# Designing a minibinder against a DUF6378 domain-containing protein

The target is a DUF6378 domain-containing protein from unclassified Caudoviricetes.

Target sequence: MKLIDLLVQELPKRGGWPENTGYCYRQQDGVTLFHFGSAPMAISGNEEIVFRGQYEAAIKAERSEKPVTQHPAHSFLEKGVQHMKDRAAQRDSEDGERSMKACVDAFNAMFGHKLTETQGWQFMVLLKMARSRNKFNPDDYEDGAAYTGLAGEAHSNEQN

Starting binder: QRPPGNPTLDELLEFIGRADDAFEAQDTPEERVEAARRELAKRPPSMTRELARMIDQMLLMIYAFLF

Predicted structure:
């Protein structure tokens, strides 16, 4: 396997081309070395050499031929999980006055309704659906996923 | 044919969304709530007064407590 082909195959898996290095060569013993600067000082004619620019051109060419899914379906769920963890950490460090439970309790007292916390979270899902009706914003779907999870948690607690 | 008080999903989302768009377009909390309430007062024919009032009350509470 030529060195350029090995680098194109393996470097993306390993964080890409190392910082502050200009070239890579493979010695006859099979050891691969990355070096500072743009040119080797002394290399025998038997050594394979790849310059950073050659690697970057090869990667760009390969990338431009592959379709890219910008927002795969699982990313909304994954980011929704992260949003839930961030909000839980913030909620633990703040008082509970801004919780959904407090919101629905005040709503029920003020307007004479009997909403549950589950229904409060479900309305937040509806609000995010309404916000996203005309324009794509990934946060709306990430938040909707998170609110659905919170509705499930609240519902499970309400039936126990 | 849609019976009175049964909006389609699109009509429901449009009603809520117009109010939320107006809310997000303002800078101060008072202006945001007033702009949202102004849009919610424009009740569509497919929606009963009771449903529109409930949505208005829910949005008011959410905006006051969570935003």
């Amino acid at each position: 396997m030529k060195l350029i082909d090995l680098l194109v195959q393996e470097l993306p898996k390993r964080g890409g081309w190392p910082e502050n290095t200009g070239y890579c060569y493979r010695q006859q013993d099979g050891v691969t070395l990355f070096h500072f600067g743009s040119a080797p000082m002394a290399i025998s004619g038997n050594e394979e050499i790849v310059f950073r620019g050659q690697y970057e051109a090869a990667i760009k060419a390969e990338r431009s031929e592959k379709p890219v899914t910008q927002h795969p379906a699982h990313s909304f769920l994954e980011k929704g999980v992260q949003h839930m963890k961030d909000r839980a950490a913030q909620r633990d460090s703040e008082d509970g006055e801004r919780s959904m439970k407090a919101c629905v309790d005040a709503f029920n007292a003020m307007f004479g309704h009997k909403l549950t916390e589950t229904q409060g979270w479900q309305f937040m899902v509806l609000l995010k659906m309404a916000r996203s009706r005309n324009k794509f914003n990934p946060d709306d779907y990430e938040d909707g996923a998170a609110y659905t999870g919170l509705a499930g948690e609240a519902h499970s607690n309400e039936q126990n | 044919q849609r019976p009175p008080g049964n909006p389609t999903l699109d009509e429901l989302l449009e009603f809520i969304g117009r109010a939320d768009d107006a809310f997000e377009a303002q800078d101060t909390p008072e202006e945001r709530v007033e702009a949202a309430r102004r849009e919610l007062a424009k009740r569509p024919p497919s929606m009963t007064r009771e449903l529109a009032r409930m949505i208005d009350q829910m949005l008011l509470m959410i905006y006051a407590f969570l935003f």

All structures and outcomes here are computed predictions, with no experiments behind them.

## 1. F65Y

With F65Y, binding was expected to stay about level with the starting design. In the binder's third helix, F65 packed against target A102, C103 and A106. Tyrosine gave up A106 but reached the target's loop residue R98, adding packing and a backbone hydrogen bond. The trade apparently evened out, and the starting binder remained the working design.

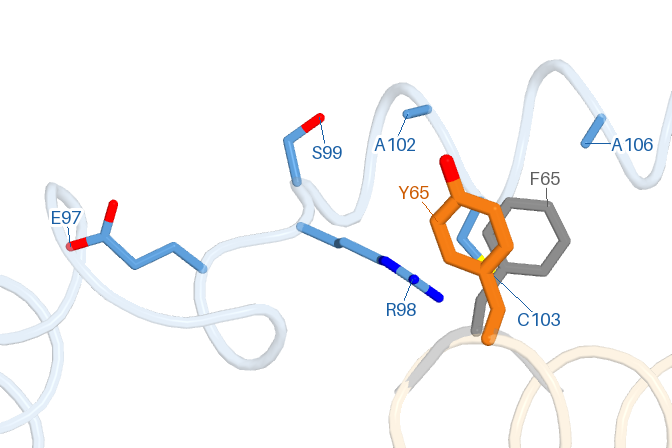
F65Y beside target R98, A102, C103 and A106, with the old side chain gray, the new one orange and target residues blue. Throughout, dashed lines are the polar contacts of just the one model drawn; the discussion ignores those that don't recur across predictions.

## 2. Q57W

The Q57W variant was a weaker predicted hit than the working design. Q57, also in helix 3, lay against target F107 and F111 and hydrogen-bonded to H113. Tryptophan kept the aromatic neighbors but lost that bond, while binder M61 shifted from target F111 to M110. The bulky ring may have been a poor exchange for a flexible polar side chain. Glutamine stayed.

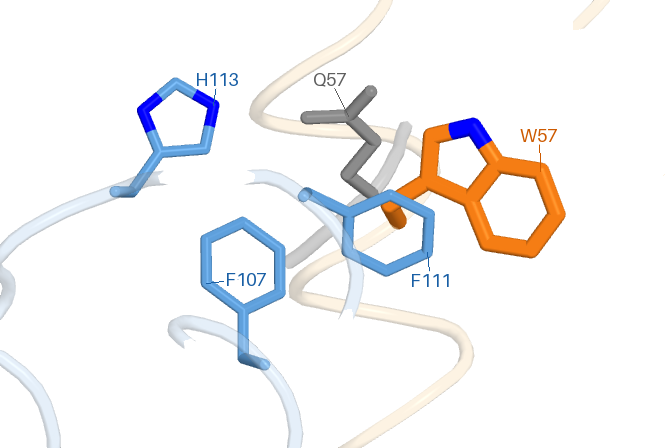
Q57W with target F107, F111 and H113.

## 3. L12N/L13V/G17L/Q57H

In the presence of L12N/L13V/G17L/Q57H, predicted binding fell sharply. In binder helix 1, L12 had covered target L126, L13 had covered M129 and A130, and G17 had only grazed A130 and R133. No reliable bound arrangement emerged for the variant. Trimming hydrophobic contacts while adding bulk at a glycine could have unseated the helix, but Q57H cannot be cleared either. The set was dropped.

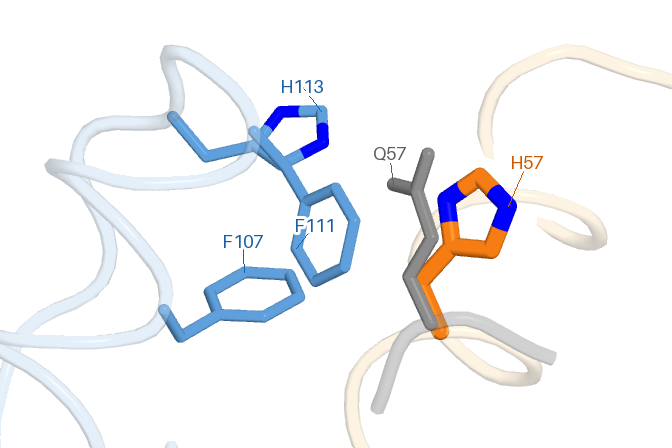
Q57H near target F107, F111 and H113, with the variant overlaid on the earlier design's pose.

## 4. G17A/M54Y/I62R/F65M

For G17A/M54Y/I62R/F65M, computed binding was far lower. Binder M54 had rested on target F107 and H113, and I62 on F123 and M124. The variant could not be placed with confidence. Putting a charged arginine on a hydrophobic patch is a plausible cause, though it arrived with other changes, including loss of the F65 ring. None was kept.

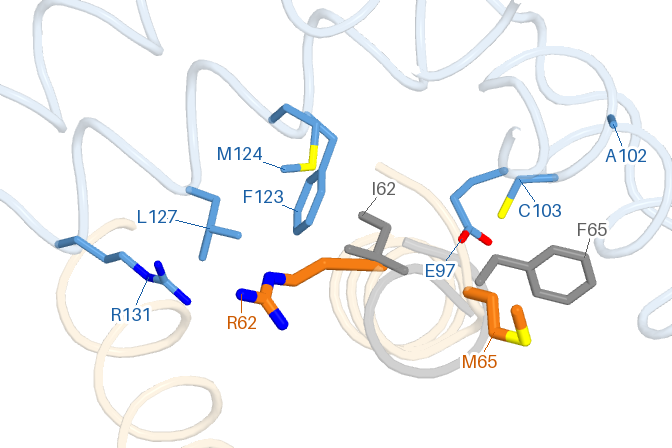
I62R and F65M with target A102, C103, F123 and M124.

## 5. E24L

Once E24L was introduced, binding was expected to increase. The helix 1 glutamate had formed a salt bridge with target R131. Leucine packed against that arginine instead, and binder G17 gained a backbone hydrogen bond to target R133. Binder D20 already paired with R131, so another acid may have been unnecessary, while arginine's long carbon chain can accept a nonpolar neighbor. This became the working design.

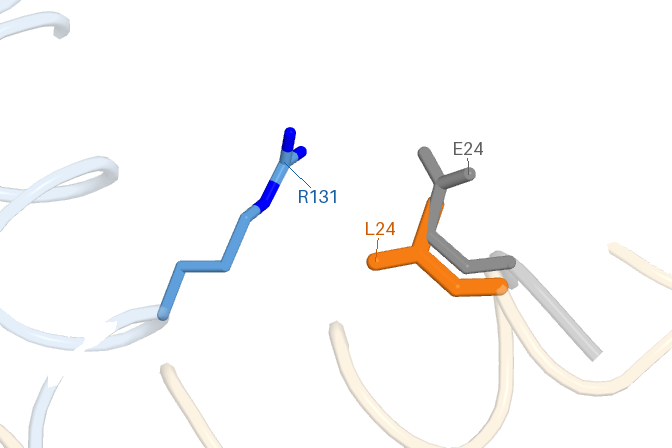
E24L beside target R131.

## 6. L12N/L24A/I55L/L60Q

The binder with L12N/L24A/I55L/L60Q was predicted to be a much weaker hit. N12 and A24 lost the leucines' contacts with target L126 and R131. In helix 3, L55 settled onto target F123, while Q60 lost a marginal touch on F111. Binder L13 also left target M129. Reduced packing along helix 1 may have outweighed the gains, and the variant was set aside.

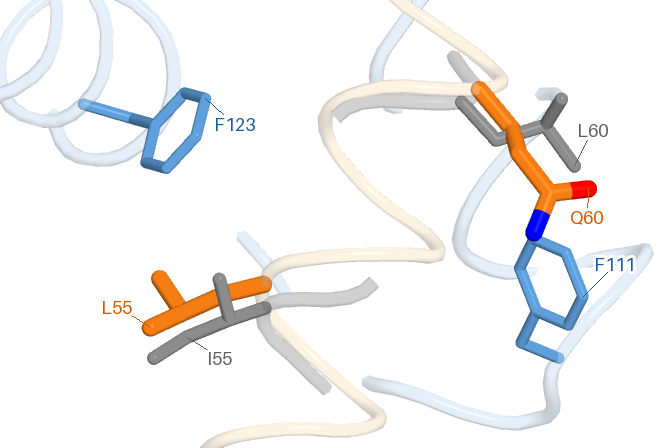
I55L and L60Q with target F111 and F123.

## 7. I16V/D20V/M58Q/A64L

With I16V/D20V/M58Q/A64L, modelled binding appeared greatly diminished. Binder I16 had packed on target L126 and A130, D20 had paired with R131, and M58 had sat among F107, L115 and F123. A64 was peripheral. No dependable complex was obtained, but removing a salt bridge while making a central hydrophobic residue polar could account for the decline. The working design was unchanged.

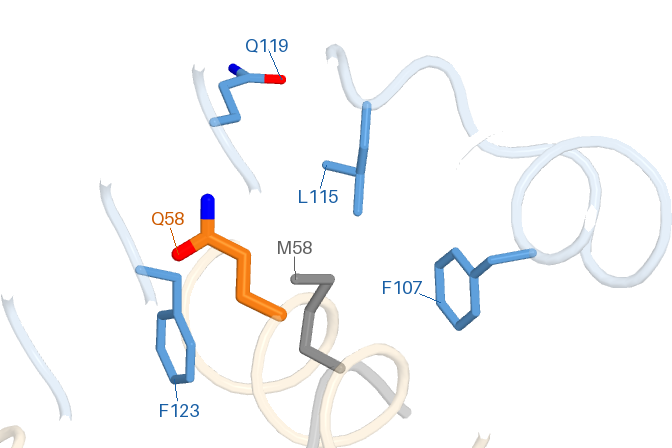
M58Q with target F107, L115, Q119 and F123.

## 8. M58F/F67L

For M58F/F67L, predicted binding was higher. F58 kept methionine's contacts with target F107, L115 and F123 and extended to V104 and G120, suggesting that a flat aromatic ring filled this hydrophobic pocket more completely. At the binder's C-terminus, F67 had only brushed target R98, and L67 made no lasting contact. Position 58 is the likelier contributor, although it was not changed alone. Both replacements were carried forward.

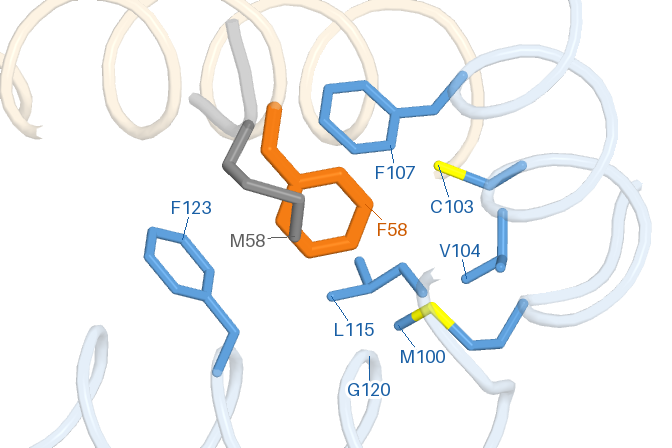
M58F among target V104, F107, L115, G120 and F123.

## 9. L13D/A64S

With L13D/A64S, binding was expected to decrease steeply. Binder L13 had spanned target L126, M129 and A130. Aspartate held only A130, adding a hydrogen bond to its backbone. Binder L12 and I16 came off target L126, and E14 lost its salt bridge to R133. Position 64 made no steady contact before or after, so the likelier problem was a charge on helix 1's hydrophobic face. Neither replacement was kept.

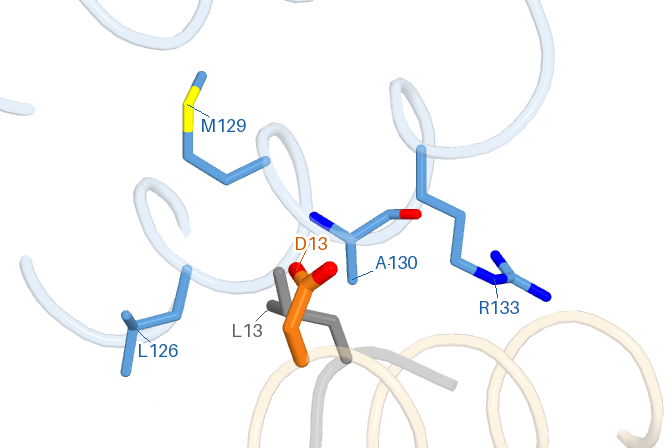
L13D with target L126, M129, A130 and R133.

## 10. L13P/D21A/F58M/L66I

The L13P/D21A/F58M/L66I variant was a far weaker predicted hit. Proline, which tends to disrupt helices, retained only target A130, and A21 could not replace aspartate's salt bridge to R133. M58 gave up target V104 and G120, while I66, at the end of helix 3, kept M100 but lost S99. With both binding helices affected, no single cause stood out. The variant was discarded.

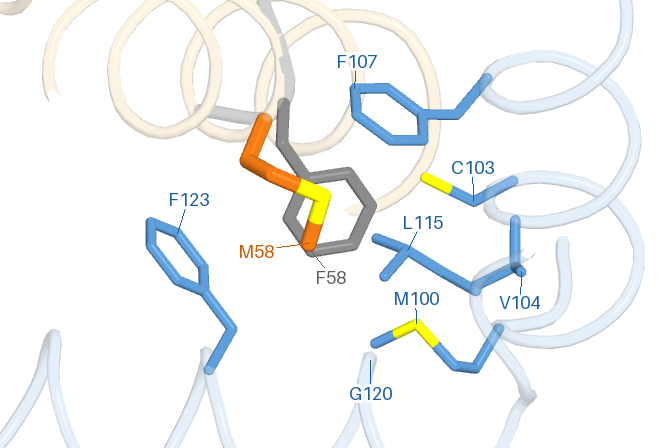
F58M with target V104, F107, L115, G120 and F123.

## 11. D21E/Q57M/F58Y/L59Y

In the presence of D21E/Q57M/F58Y/L59Y, predicted binding dropped substantially. The binder shifted on the target. E21 hydrogen-bonded to target N134 instead of pairing with R133, and M57 traded F111 for H113 and L115. Y58 lost target V104, F107 and G120 while reaching Q119, and Y59 gave up most of leucine's packing on F123 and L127. The pocket may tolerate a hydroxyl poorly, but the shift makes individual effects hard to read. Nothing was carried forward.

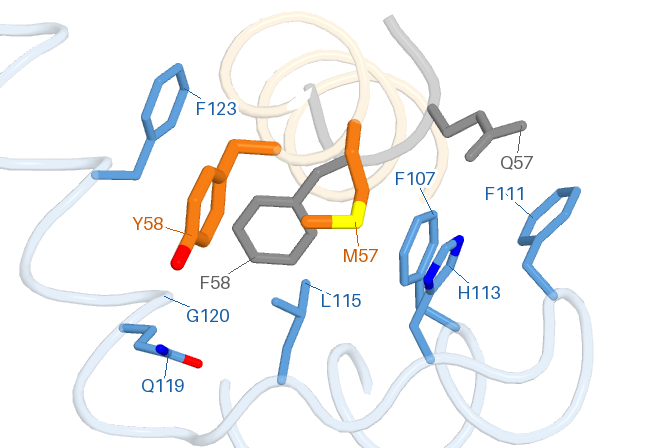
F58Y and Q57M with target F107, F111, H113, L115, Q119 and F123.

## 12. L24Q/A64S

For L24Q/A64S, computed binding was roughly steady. Q24 only skimmed target R131, and S64 stayed clear of the target. Leucine's packing therefore seemed dispensable, hinting that E24L had helped mainly by removing the acid. The tolerance of A64S also pointed to L13D as the culprit in variant 9. The working design kept L24 and A64.

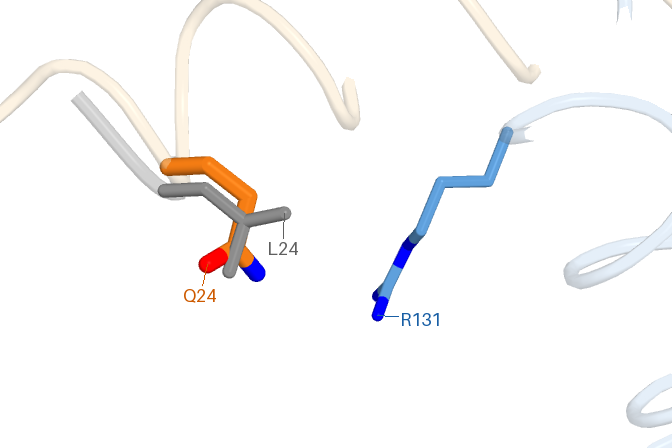
L24Q beside target R131.

## 13. E14D

Once E14D was made, binding was expected to stay about level. The shorter acid in helix 1 preserved the salt bridge with target R133, suggesting that charge mattered more than reach here. E14 was retained.

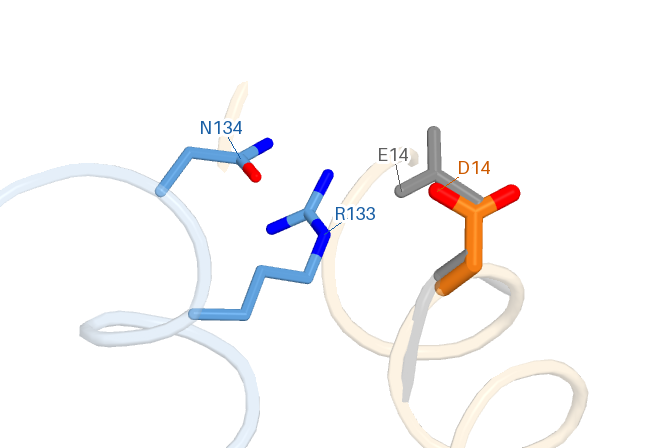
E14D with target R133 and N134.

## 14. R18W/M54E

The binder with R18W/M54E was predicted to be a much weaker hit. In helix 1, R18 had made only glancing contact with target R133, and W18 found no steady partner. E54 kept target H113 but lost F107, whose ring probably suits methionine better than a carboxylate. Target R133 also exchanged its salt bridge with binder D21 for one with D10. Either replacement could have contributed, and both were dropped.

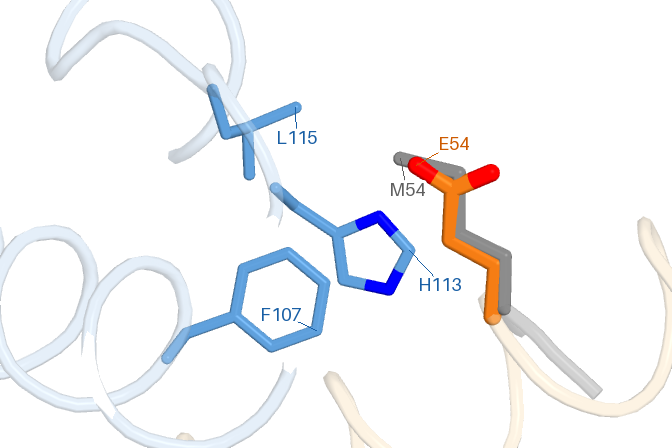
M54E with target F107, H113 and L115.

## 15. L51Q/I62V/A64R/L66I

With L51Q/I62V/A64R/L66I, modelled binding appeared enhanced. All these positions lie in helix 3, where 51 and 64 had no steady target contact before or after. V62 preserved packing on target F123 and M124, and I66 added C103 and M124 to leucine's S99 and M100. Binder F58 also reached target C103, although L12 and I16 left L126 and L24 left R131.

The smaller valine may have let the helix end sit more snugly. L66I had also appeared in the much weaker variant 10 without these added contacts, so any benefit may depend on its neighbors. The whole set entered the working design.

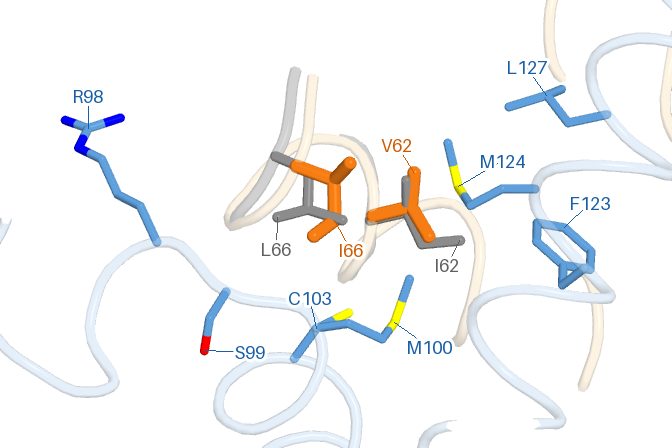
L66I and I62V with target S99, M100, C103, F123 and M124.

## 16. F58I/F65H

For F58I/F65H, predicted binding was far lower. I58 held target F107 and F123 but lost C103, V104, L115 and G120. H65 kept C103 but left A102 and A106, and binder M61 slipped off target A106 and M110. Isoleucine probably underfilled the pocket, while histidine offered a smaller, more polar ring. Their effects could not be separated, and both phenylalanines stayed.

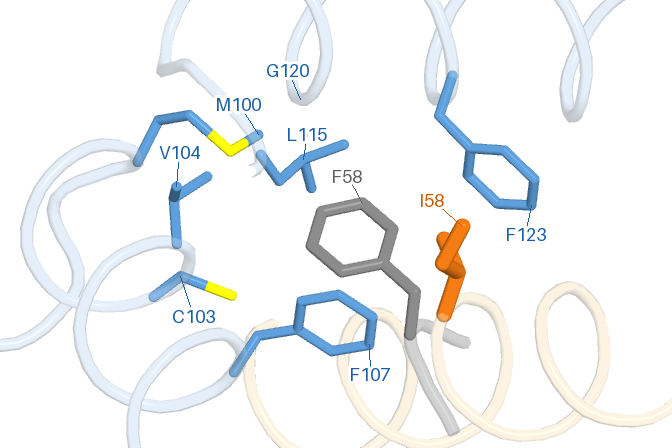
F58I with target C103, V104, F107, L115, G120 and F123.

## The final design

The best design was variant 15, carrying E24L/L51Q/M58F/I62V/A64R/L66I/F67L relative to the start. It was predicted to bind far better than the starting binder, with a confidently modelled interface.

Final sequence: QRPPGNPTLDELLEFIGRADDAFLAQDTPEERVEAARRELAKRPPSMTREQARMIDQFLLMVYRFIL

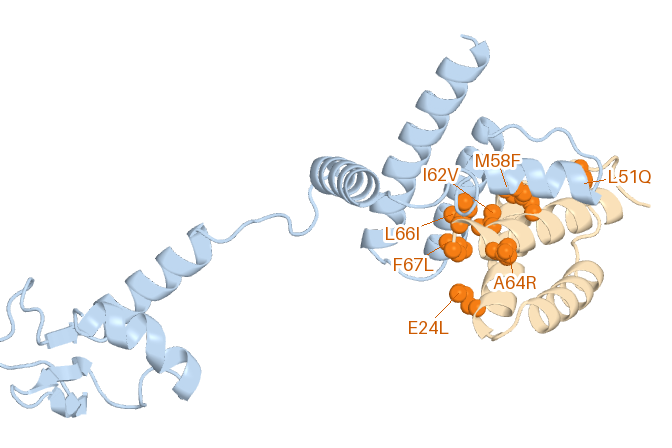
The whole final complex, with the target pale blue, the binder pale orange and side chains that differ from the start as orange spheres.

## What this target wants

The predictions favor a broad hydrophobic face on binder helix 3, centered on phenylalanine at 58 in the pocket formed by target C103, V104, F107, L115, G120 and F123. Around it, binder M54 and M61 cover target F107, L59 and V62 cover F123, and I66 reaches M100 and M124. Binder position 65 accepts phenylalanine or tyrosine against target A102 and C103, and 57 favors glutamine over tryptophan beside F111.

On binder helix 1, the predictions favor hydrophobic L13 and I16 against target A130 and its neighbors, flanked by acids: D20 for target R131, and D21 plus either acid at 14 for R133. Binder position 24 does well with uncharged leucine or glutamine, and 64 tolerates varied side chains.

The changes to avoid are charge or proline at binder position 13, charge at 54 or 62, and smaller or more polar residues at 58. Those warnings are inferences from combined replacements, but they agree on keeping the core nonpolar and well filled, with acids placed beside the target's arginines.